Client: My target is an SRCR domain-containing protein from Capitella teleta, possibly one domain of it: MGGYVKVYYQGSYHTVCDDDWDDNDARVVCRNLGFSDGVAVCCAAYGSGYEAILLDNVRCTGSEANLAHCAHNGVYNENCSHSEDAGVLCY

The starting nanobody is: QVKLQESGGGLVQPGGSLRLSCASSVPVSDLVFVGWYRQAPGKQRELVAGIVFNGVLLYADSVKGRFTISRDDAKNTVFLQMNSLTTEDTAVYYCNALKRIGKANRPYWGQGTQVTVSS

Modelled complex:
């Protein structure tokens, strides 16, 4: 399964910037969706959203229950465009 | 920089077969993922089949049992054997690869090859 990442926050979905987006981050997303593992994808390769960009520089260890528990630069603290939307390939 | 060149598309009758090829400018073993996506008119691009770096094979539910992905490492080529084709399989088929550069997996796409299943 592949696509861009959406995160629910304060009543709406948001996207995530691909700065520092790596396989540990993808694993958290994919396991939360019920997959065994995942690989990170940059550059809106599997699509981009229209939603506001919520997170930048997400730094998961890979064992968190969901993205909300991962370190990041704070909500809406980003300098990105949707050409930089983070994605995953889950397997 | 990965260059991907698809071939093997065309027009085929329902129940027929086609074999798609994707030639890569780099060894397939250098790729985190290589596979096939397709896009029908008015639809989103969707995964059809792929090979993950650890050997895991992925197939869309709609193609399981009919399509087979394989690779020839000596030729840097990935194949998609498509059997028992239906009109629902009509789409442009794109080869996709992910190559690790630093911490990131960068995507590369071919130009696409048209598959048309029609009486």
């Amino acid at each position: 399964m592949g696509g861009y990442v959406k995160v629910y926050y304060q009543g709406s979905y948001h996207t995530v910037c691909d700065d520092d987006w790596d396989d540990n981050d993808a694993r958290v997303v994919c396991r939360n969706l019920g997959f065994s593992d995942g690989v990170a994808v940059c550059c809106a390769a599997y699509g981009s959203g229209y939603e506001a960009i919520l997170l930048d520089n997400v730094r998961c260890t890979g064992s968190e229950a969901n993205l909300a528990h991962c370190a990041h630069n704070g909500v809406y603290n980003e300098n990105c465009s949707h050409s930089e939307d983070a994605g995953v390939l889950c397997y | 920089q990965v260059k991907l060149q698809e071939s093997g598309g065309g027009l085929v009758q329902p129940g027929g077969s086609l074999r798609l090829s994707c030639a890569s400018s780099v060894p397939v073993s250098d790729l985190v993922f290589v596979g096939w996506y397709r896009q029908a008119p008015g639809k989103q691009r969707e995964l059809v089949a792929g090979i993950v770096f650890n050997g895991v094979l992925l197939y869309a539910d709609s193609v399981k049992g009919r399509f087979t992905i394989s690779r020839d490492d000596a030729k840097n080529t990935v194949f998609l054997q498509m059997n028992s084709l239906t009109t629902e399989d009509t789409a442009v088929y794109y080869c996709n690869a992910l190559k690790r550069i630093g911490k990131a997996n960068r995507p590369y796409w071919g130009q696409g090859t048209q598959v048309t299943v029609s009486s």

How does it sit?

Consultant: Every structure and binding effect here is a computed estimate that experiments would have to confirm. Numbering is sequential along each chain, without an antibody scheme.

The nanobody's V32, F33, V52, V56 and L58 cover a hydrophobic patch formed by target V39, L89 and Y91. In CDR3, L98, R106 and P107 rest on target V41, C42 and A45 respectively. Binder R100 forms a salt bridge with target D23, while binder N105 hydrogen-bonds to that aspartate and the backbone of target A40. Binder Y37, N96 and W109 surround target Y46.

Client: Summarise what V32L, K103Q and N105S together do to binding.

Consultant: Greatly reduced binding is predicted. Binder V32 touches target V39, K103 grazes target W21 and D22, and N105 supplies hydrogen bonds. The mutant has no reliable pose, and blame cannot be assigned to one substitution.

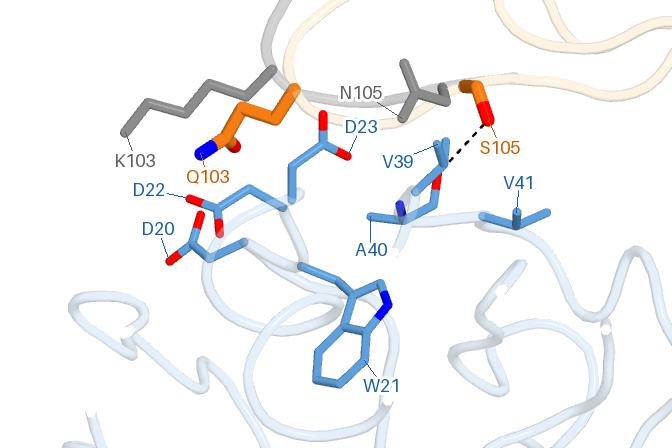
N105S and K103Q near target D20 to D23 and A40, with old side chains gray, new ones orange and target residues blue. Dashes in these pictures mark polar contacts in a single prediction; only those that persist from model to model count as bonds in the text.

Client: With N105Y, is binding tightened or loosened?

Consultant: Sharply loosened, by the look of the prediction. Asparagine bonds to target D23 and A40, whereas tyrosine leaves no convincing complex. Its ring is probably too bulky here.

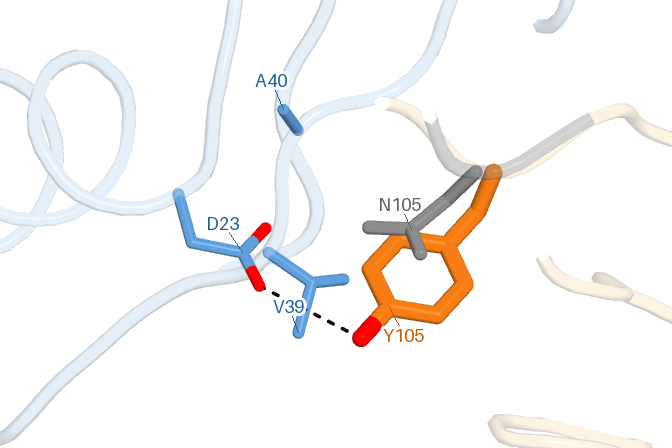
N105Y beside target D23, V39 and A40.

Client: Tag L98H as better, worse or a tie.

Consultant: Far worse, as modelled. This CDR3 leucine lies against target V41, and with histidine the nanobody cannot be confidently placed. A polar ring may suit that greasy surface poorly.

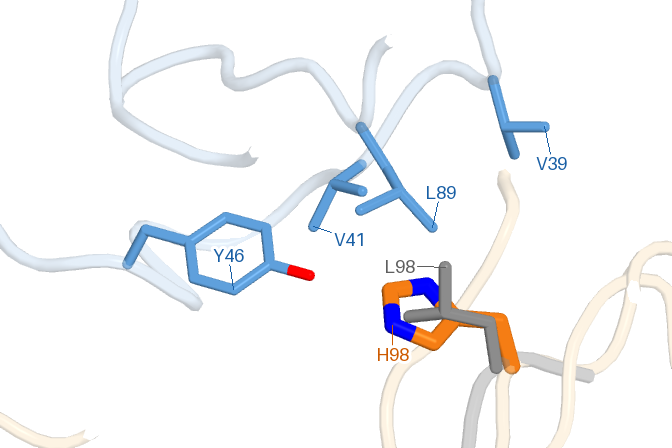
L98H among target V39, V41, Y46 and L89.

Client: What is the consequence of F33I, in CDR1?

Consultant: Reduced predicted binding. Both side chains touch target L89, so the contacts alone don't explain it. Isoleucine's branching near the backbone may fit less well.

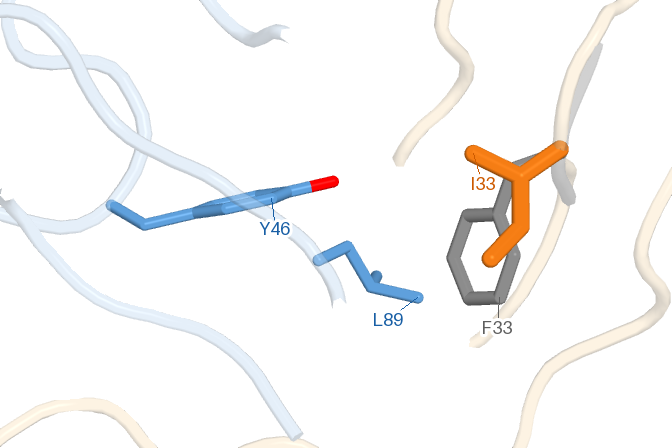
F33I near target Y46 and L89.

Client: Do V52F, N96I and P107R together tighten or loosen binding?

Consultant: They are expected to loosen it greatly. The original residues meet target Y91, Y46 and A45 respectively, and the mutant's placement is uncertain. Isoleucine cannot keep asparagine's hydrogen bond, though any of the substitutions could contribute.

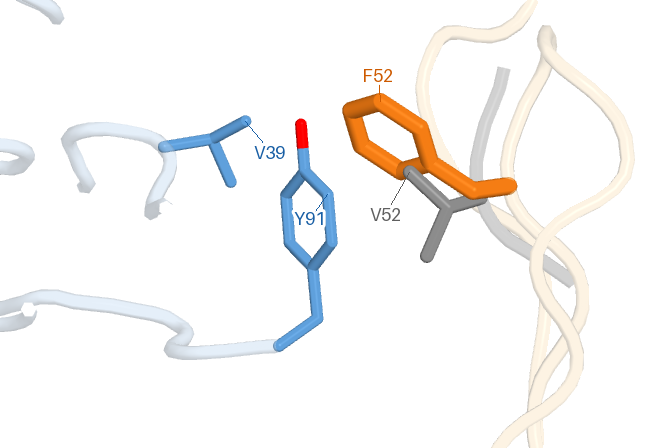
V52F near target V39 and Y91, with the mutant laid onto the earlier design's pose.

Client: Is R106S better, worse or a tie?

Consultant: A predicted tie, so the start remains the incumbent. Arginine leans on target C42, which serine only brushes. Elsewhere, binder L98 reaches target L89 and binder K103 gains a salt bridge to target D20, perhaps compensating.

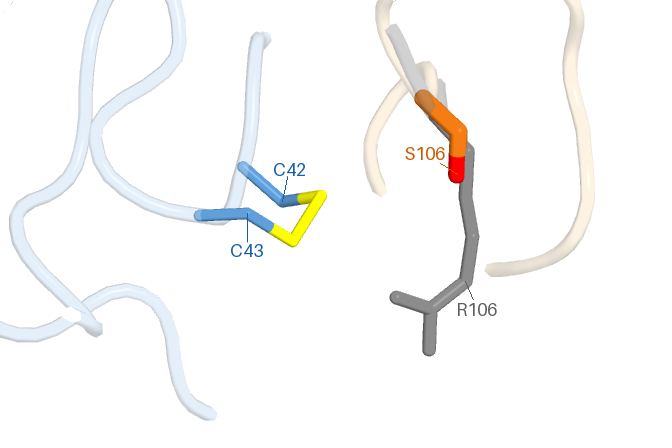
R106S beside target C42 and C43.

Client: Summarise the effect of F33L with N105S.

Consultant: Essentially unaltered binding is predicted, and neither is kept. Leucine preserves the contact with target L89. Binder S105 trades asparagine's hydrogen bonds for backbone-to-backbone ones with target A40 and C42. Binder K103 engages target D20 and D22, but binder N96 and W109 let go of target Y46.

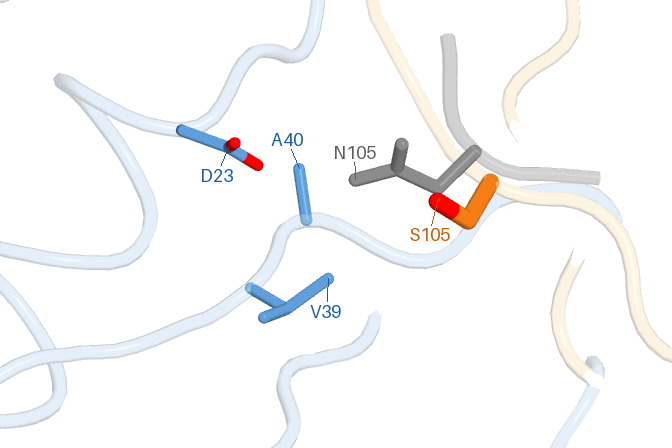
N105S near target D23, V39 and A40.

Client: With V56F and N105L, is binding tightened or loosened?

Consultant: Much loosened in the model, with no trustworthy pose. In the incumbent, V56 touches target Y91. Leucine cannot reproduce the side-chain hydrogen bonds of binder N105, but the larger ring at 56 might also interfere.

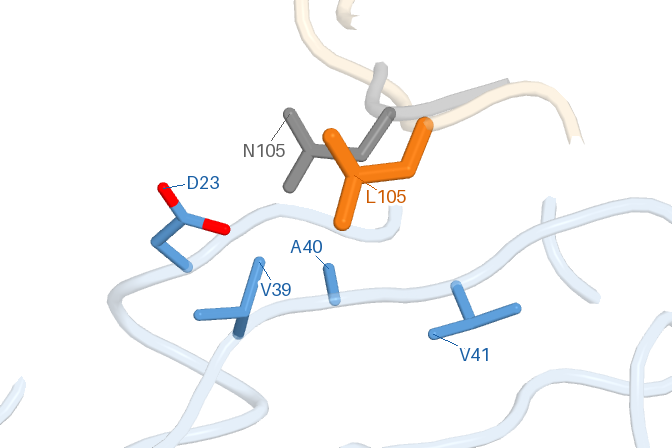
N105L beside target D23 and V39 to V41.

Client: How would you tag V52F, N105S and P107A together?

Consultant: Better, by prediction, and this mutant becomes the incumbent. In CDR2, phenylalanine spans target V39, L89 and Y91, where valine reaches only the tyrosine. Binder S105 pairs its backbone with target A40 and C42, and alanine keeps proline's contact with target A45.

Binder L98 also gains target L89 and binder K103 forms a salt bridge to target D20, while binder Y37 stops resting against target Y46. No single substitution can take the credit.

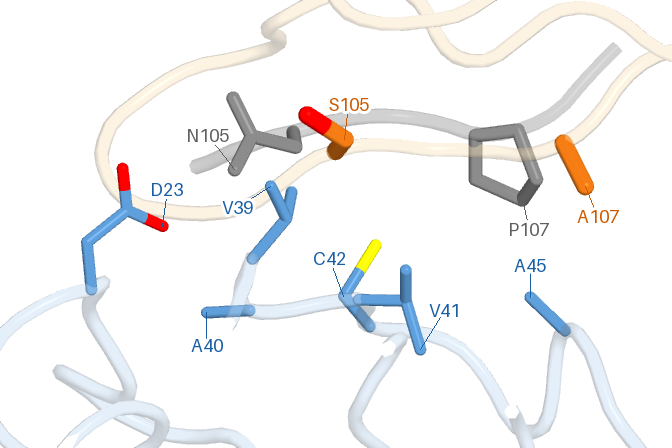
N105S and P107A with target D23, V39 to C42 and A45.

Client: From that incumbent, what does F52L do to binding?

Consultant: Computed binding is about unaltered, so F52 stays. Leucine retains only target Y91, which binder V56 loses, while binder Y37 settles back against target Y46. Phenylalanine's wider reach therefore seems dispensable.

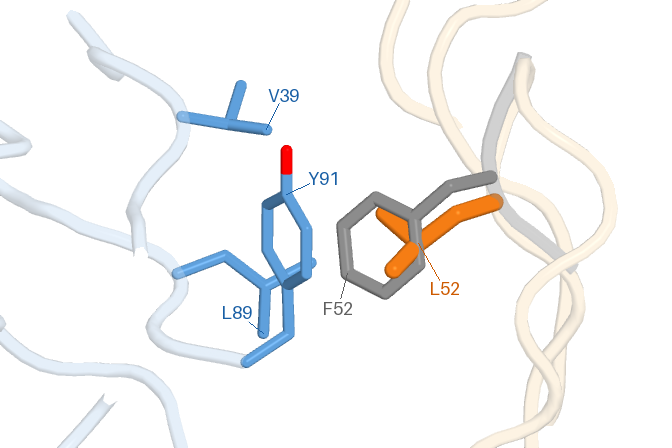
F52L against target V39, L89 and Y91.

Client: Is binding tighter or looser with N96M, L98V and S105Y?

Consultant: Far looser, the prediction suggests, and no dependable pose emerges. The replaced residues bond to target Y46, cover target V41 and L89, and pair with target A40 and C42. Tyrosine at 105 is a suspect, given N105Y, but is not isolated here.

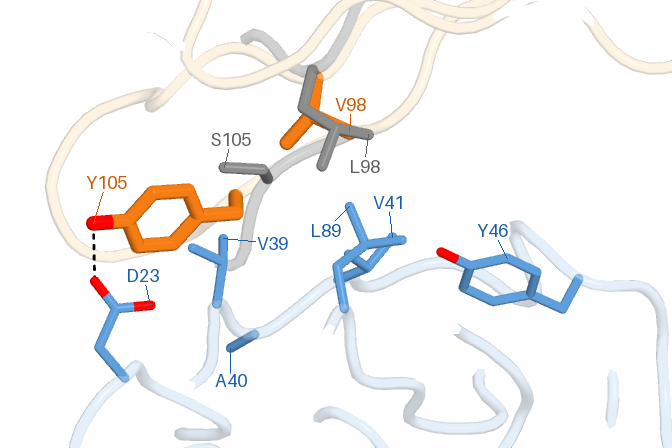
S105Y and L98V near target D23, A40, V41, Y46 and L89.

Client: Better, worse or a tie for F33Y?

Consultant: Better, as computed, and Y33 joins the incumbent. Both rings lie on target L89, so the contacts leave the gain unexplained. The hydroxyl may suit a partly exposed site.

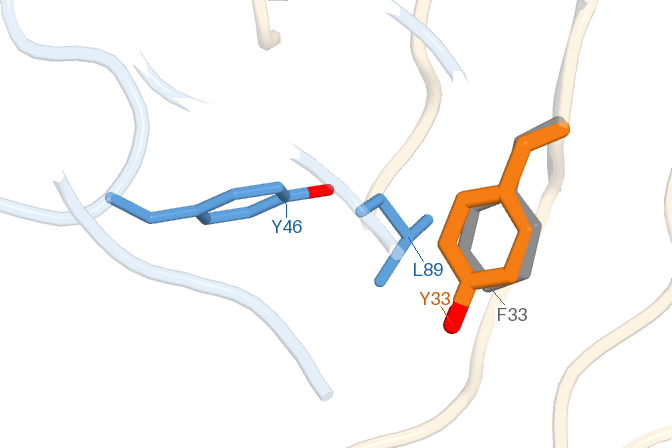
F33Y beside target Y46 and L89.

Client: Summarise the consequence of F52Y, S105D and R106K.

Consultant: Strongly reduced binding is expected. Tyrosine gains a hydrogen bond to the backbone of target C90 but loses target V39. Lysine only skims target C42, where arginine covers it and C43, and binder A104 loses that same C42. Aspartate keeps the backbone pairing but sits near target D23, making charge repulsion a plausible contributor.

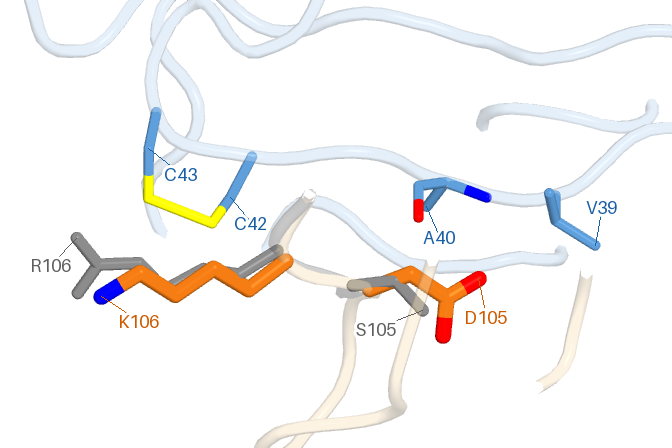
S105D and R106K near target V39, A40, C42 and C43.

Client: Do L98S and S105T tighten or loosen binding?

Consultant: They loosen it severely in the model, leaving the pose unresolved. Binder L98 now touches target V41, Y46 and L89, a hydrophobic space that serine probably cannot fill. Threonine may also disturb the pairing with target A40 and C42.

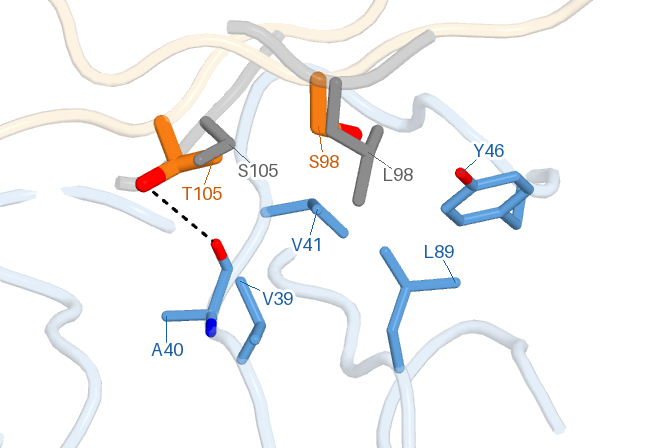
S105T and L98S among target V39 to V41, Y46 and L89.

Client: Which tag does S105V get?

Consultant: Far worse, by prediction. Serine pairs with target A40 and C42, while valine yields no credible complex. Branching so near the backbone may obstruct that close approach.

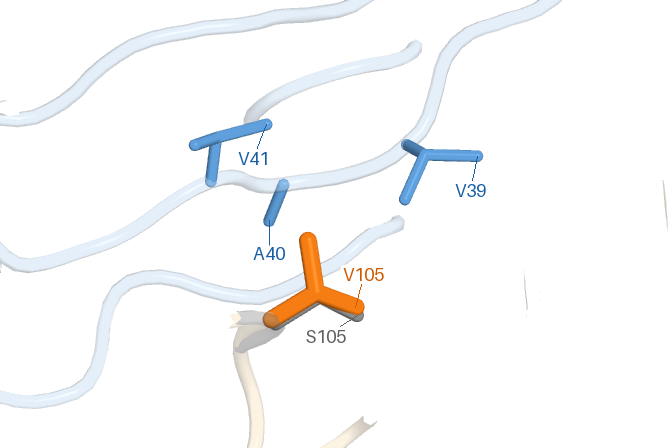
S105V beside target V39, A40 and V41.

Client: What is the consequence of S105T alone?

Consultant: Greatly reduced predicted binding. Threonine still hydrogen-bonds to target A40 and C42 and touches target V41, but the backbone-to-backbone bond with A40 is gone. Binder K103 loses its packing against target D20 and D22, as does binder A104 against target A40. Since threonine keeps a hydroxyl, its extra methyl is the likely problem.

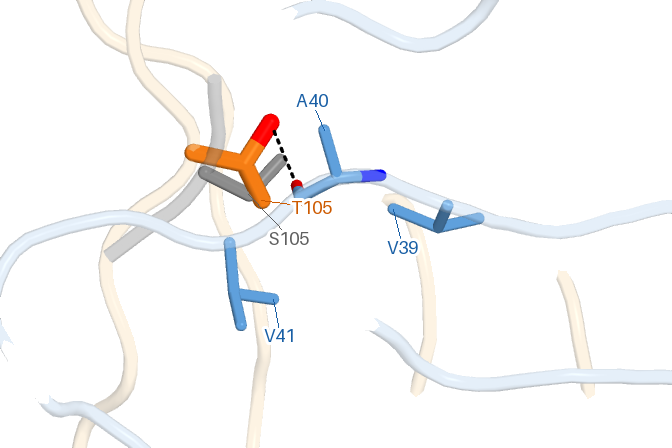
S105T beside target V39, A40 and V41.

Client: With L58N and R106T, is binding tightened or loosened?

Consultant: Tightened, by the look of the prediction, and both are kept. Binder position 58 only grazes target C90 and Y91 before and after, and threonine touches target C42 and C43 more lightly than arginine. Binder I101 and A107 gain target C42 and Y46 respectively, while binder A104 loses target V41. CDR3 may settle better, but the two substitutions' effects cannot be separated.

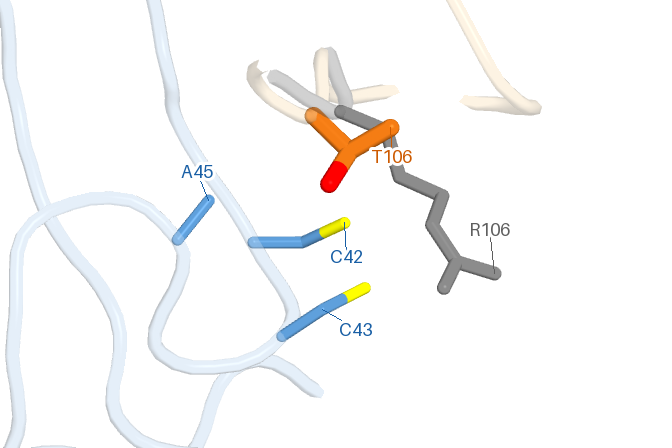
R106T near target C42, C43 and A45.

Client: Which design is best overall?

Consultant: The one carrying F33Y, V52F, L58N, N105S, R106T and P107A, predicted to be far better than the start, with a confidently modelled interface: QVKLQESGGGLVQPGGSLRLSCASSVPVSDLVYVGWYRQAPGKQRELVAGIFFNGVLNYADSVKGRFTISRDDAKNTVFLQMNSLTTEDTAVYYCNALKRIGKASTAYWGQGTQVTVSS

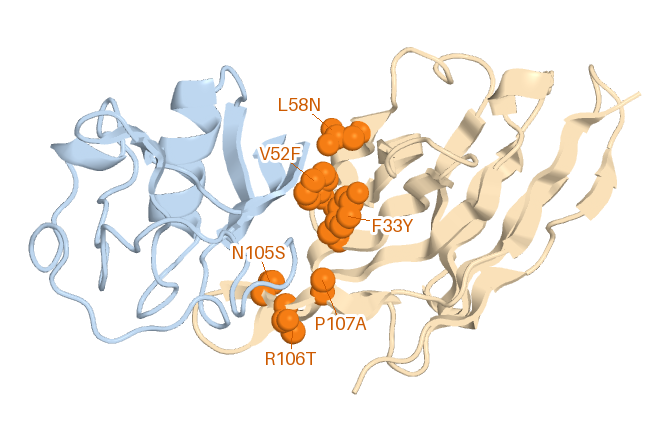
The whole final complex, with the target pale blue, the binder pale orange and side chains that differ from the start as orange spheres.

Client: So what does this target want from a binder?

Consultant: The predictions favor hydrophobic cover for target V39, V41, L89 and Y91, supplied by binder V32, Y33, F52, V56 and L98. Tyrosine does best at 33, and leucine can stand in for phenylalanine at 52. They also favor a CDR3 whose backbone pairs with target A40 and C42 through a small serine at 105. Around it, binder R100 and K103 offer positive charges to target D23 and D20, and binder N96 hydrogen-bonds to target Y46. Binder positions 106 and 107 can be small.

They argue against bulky residues, valine or threonine at binder 105, histidine at 98 and isoleucine at 33. Aspartate or leucine at 105, serine or valine at 98 and replacements for N96 also look risky, though that evidence comes only from combined substitutions.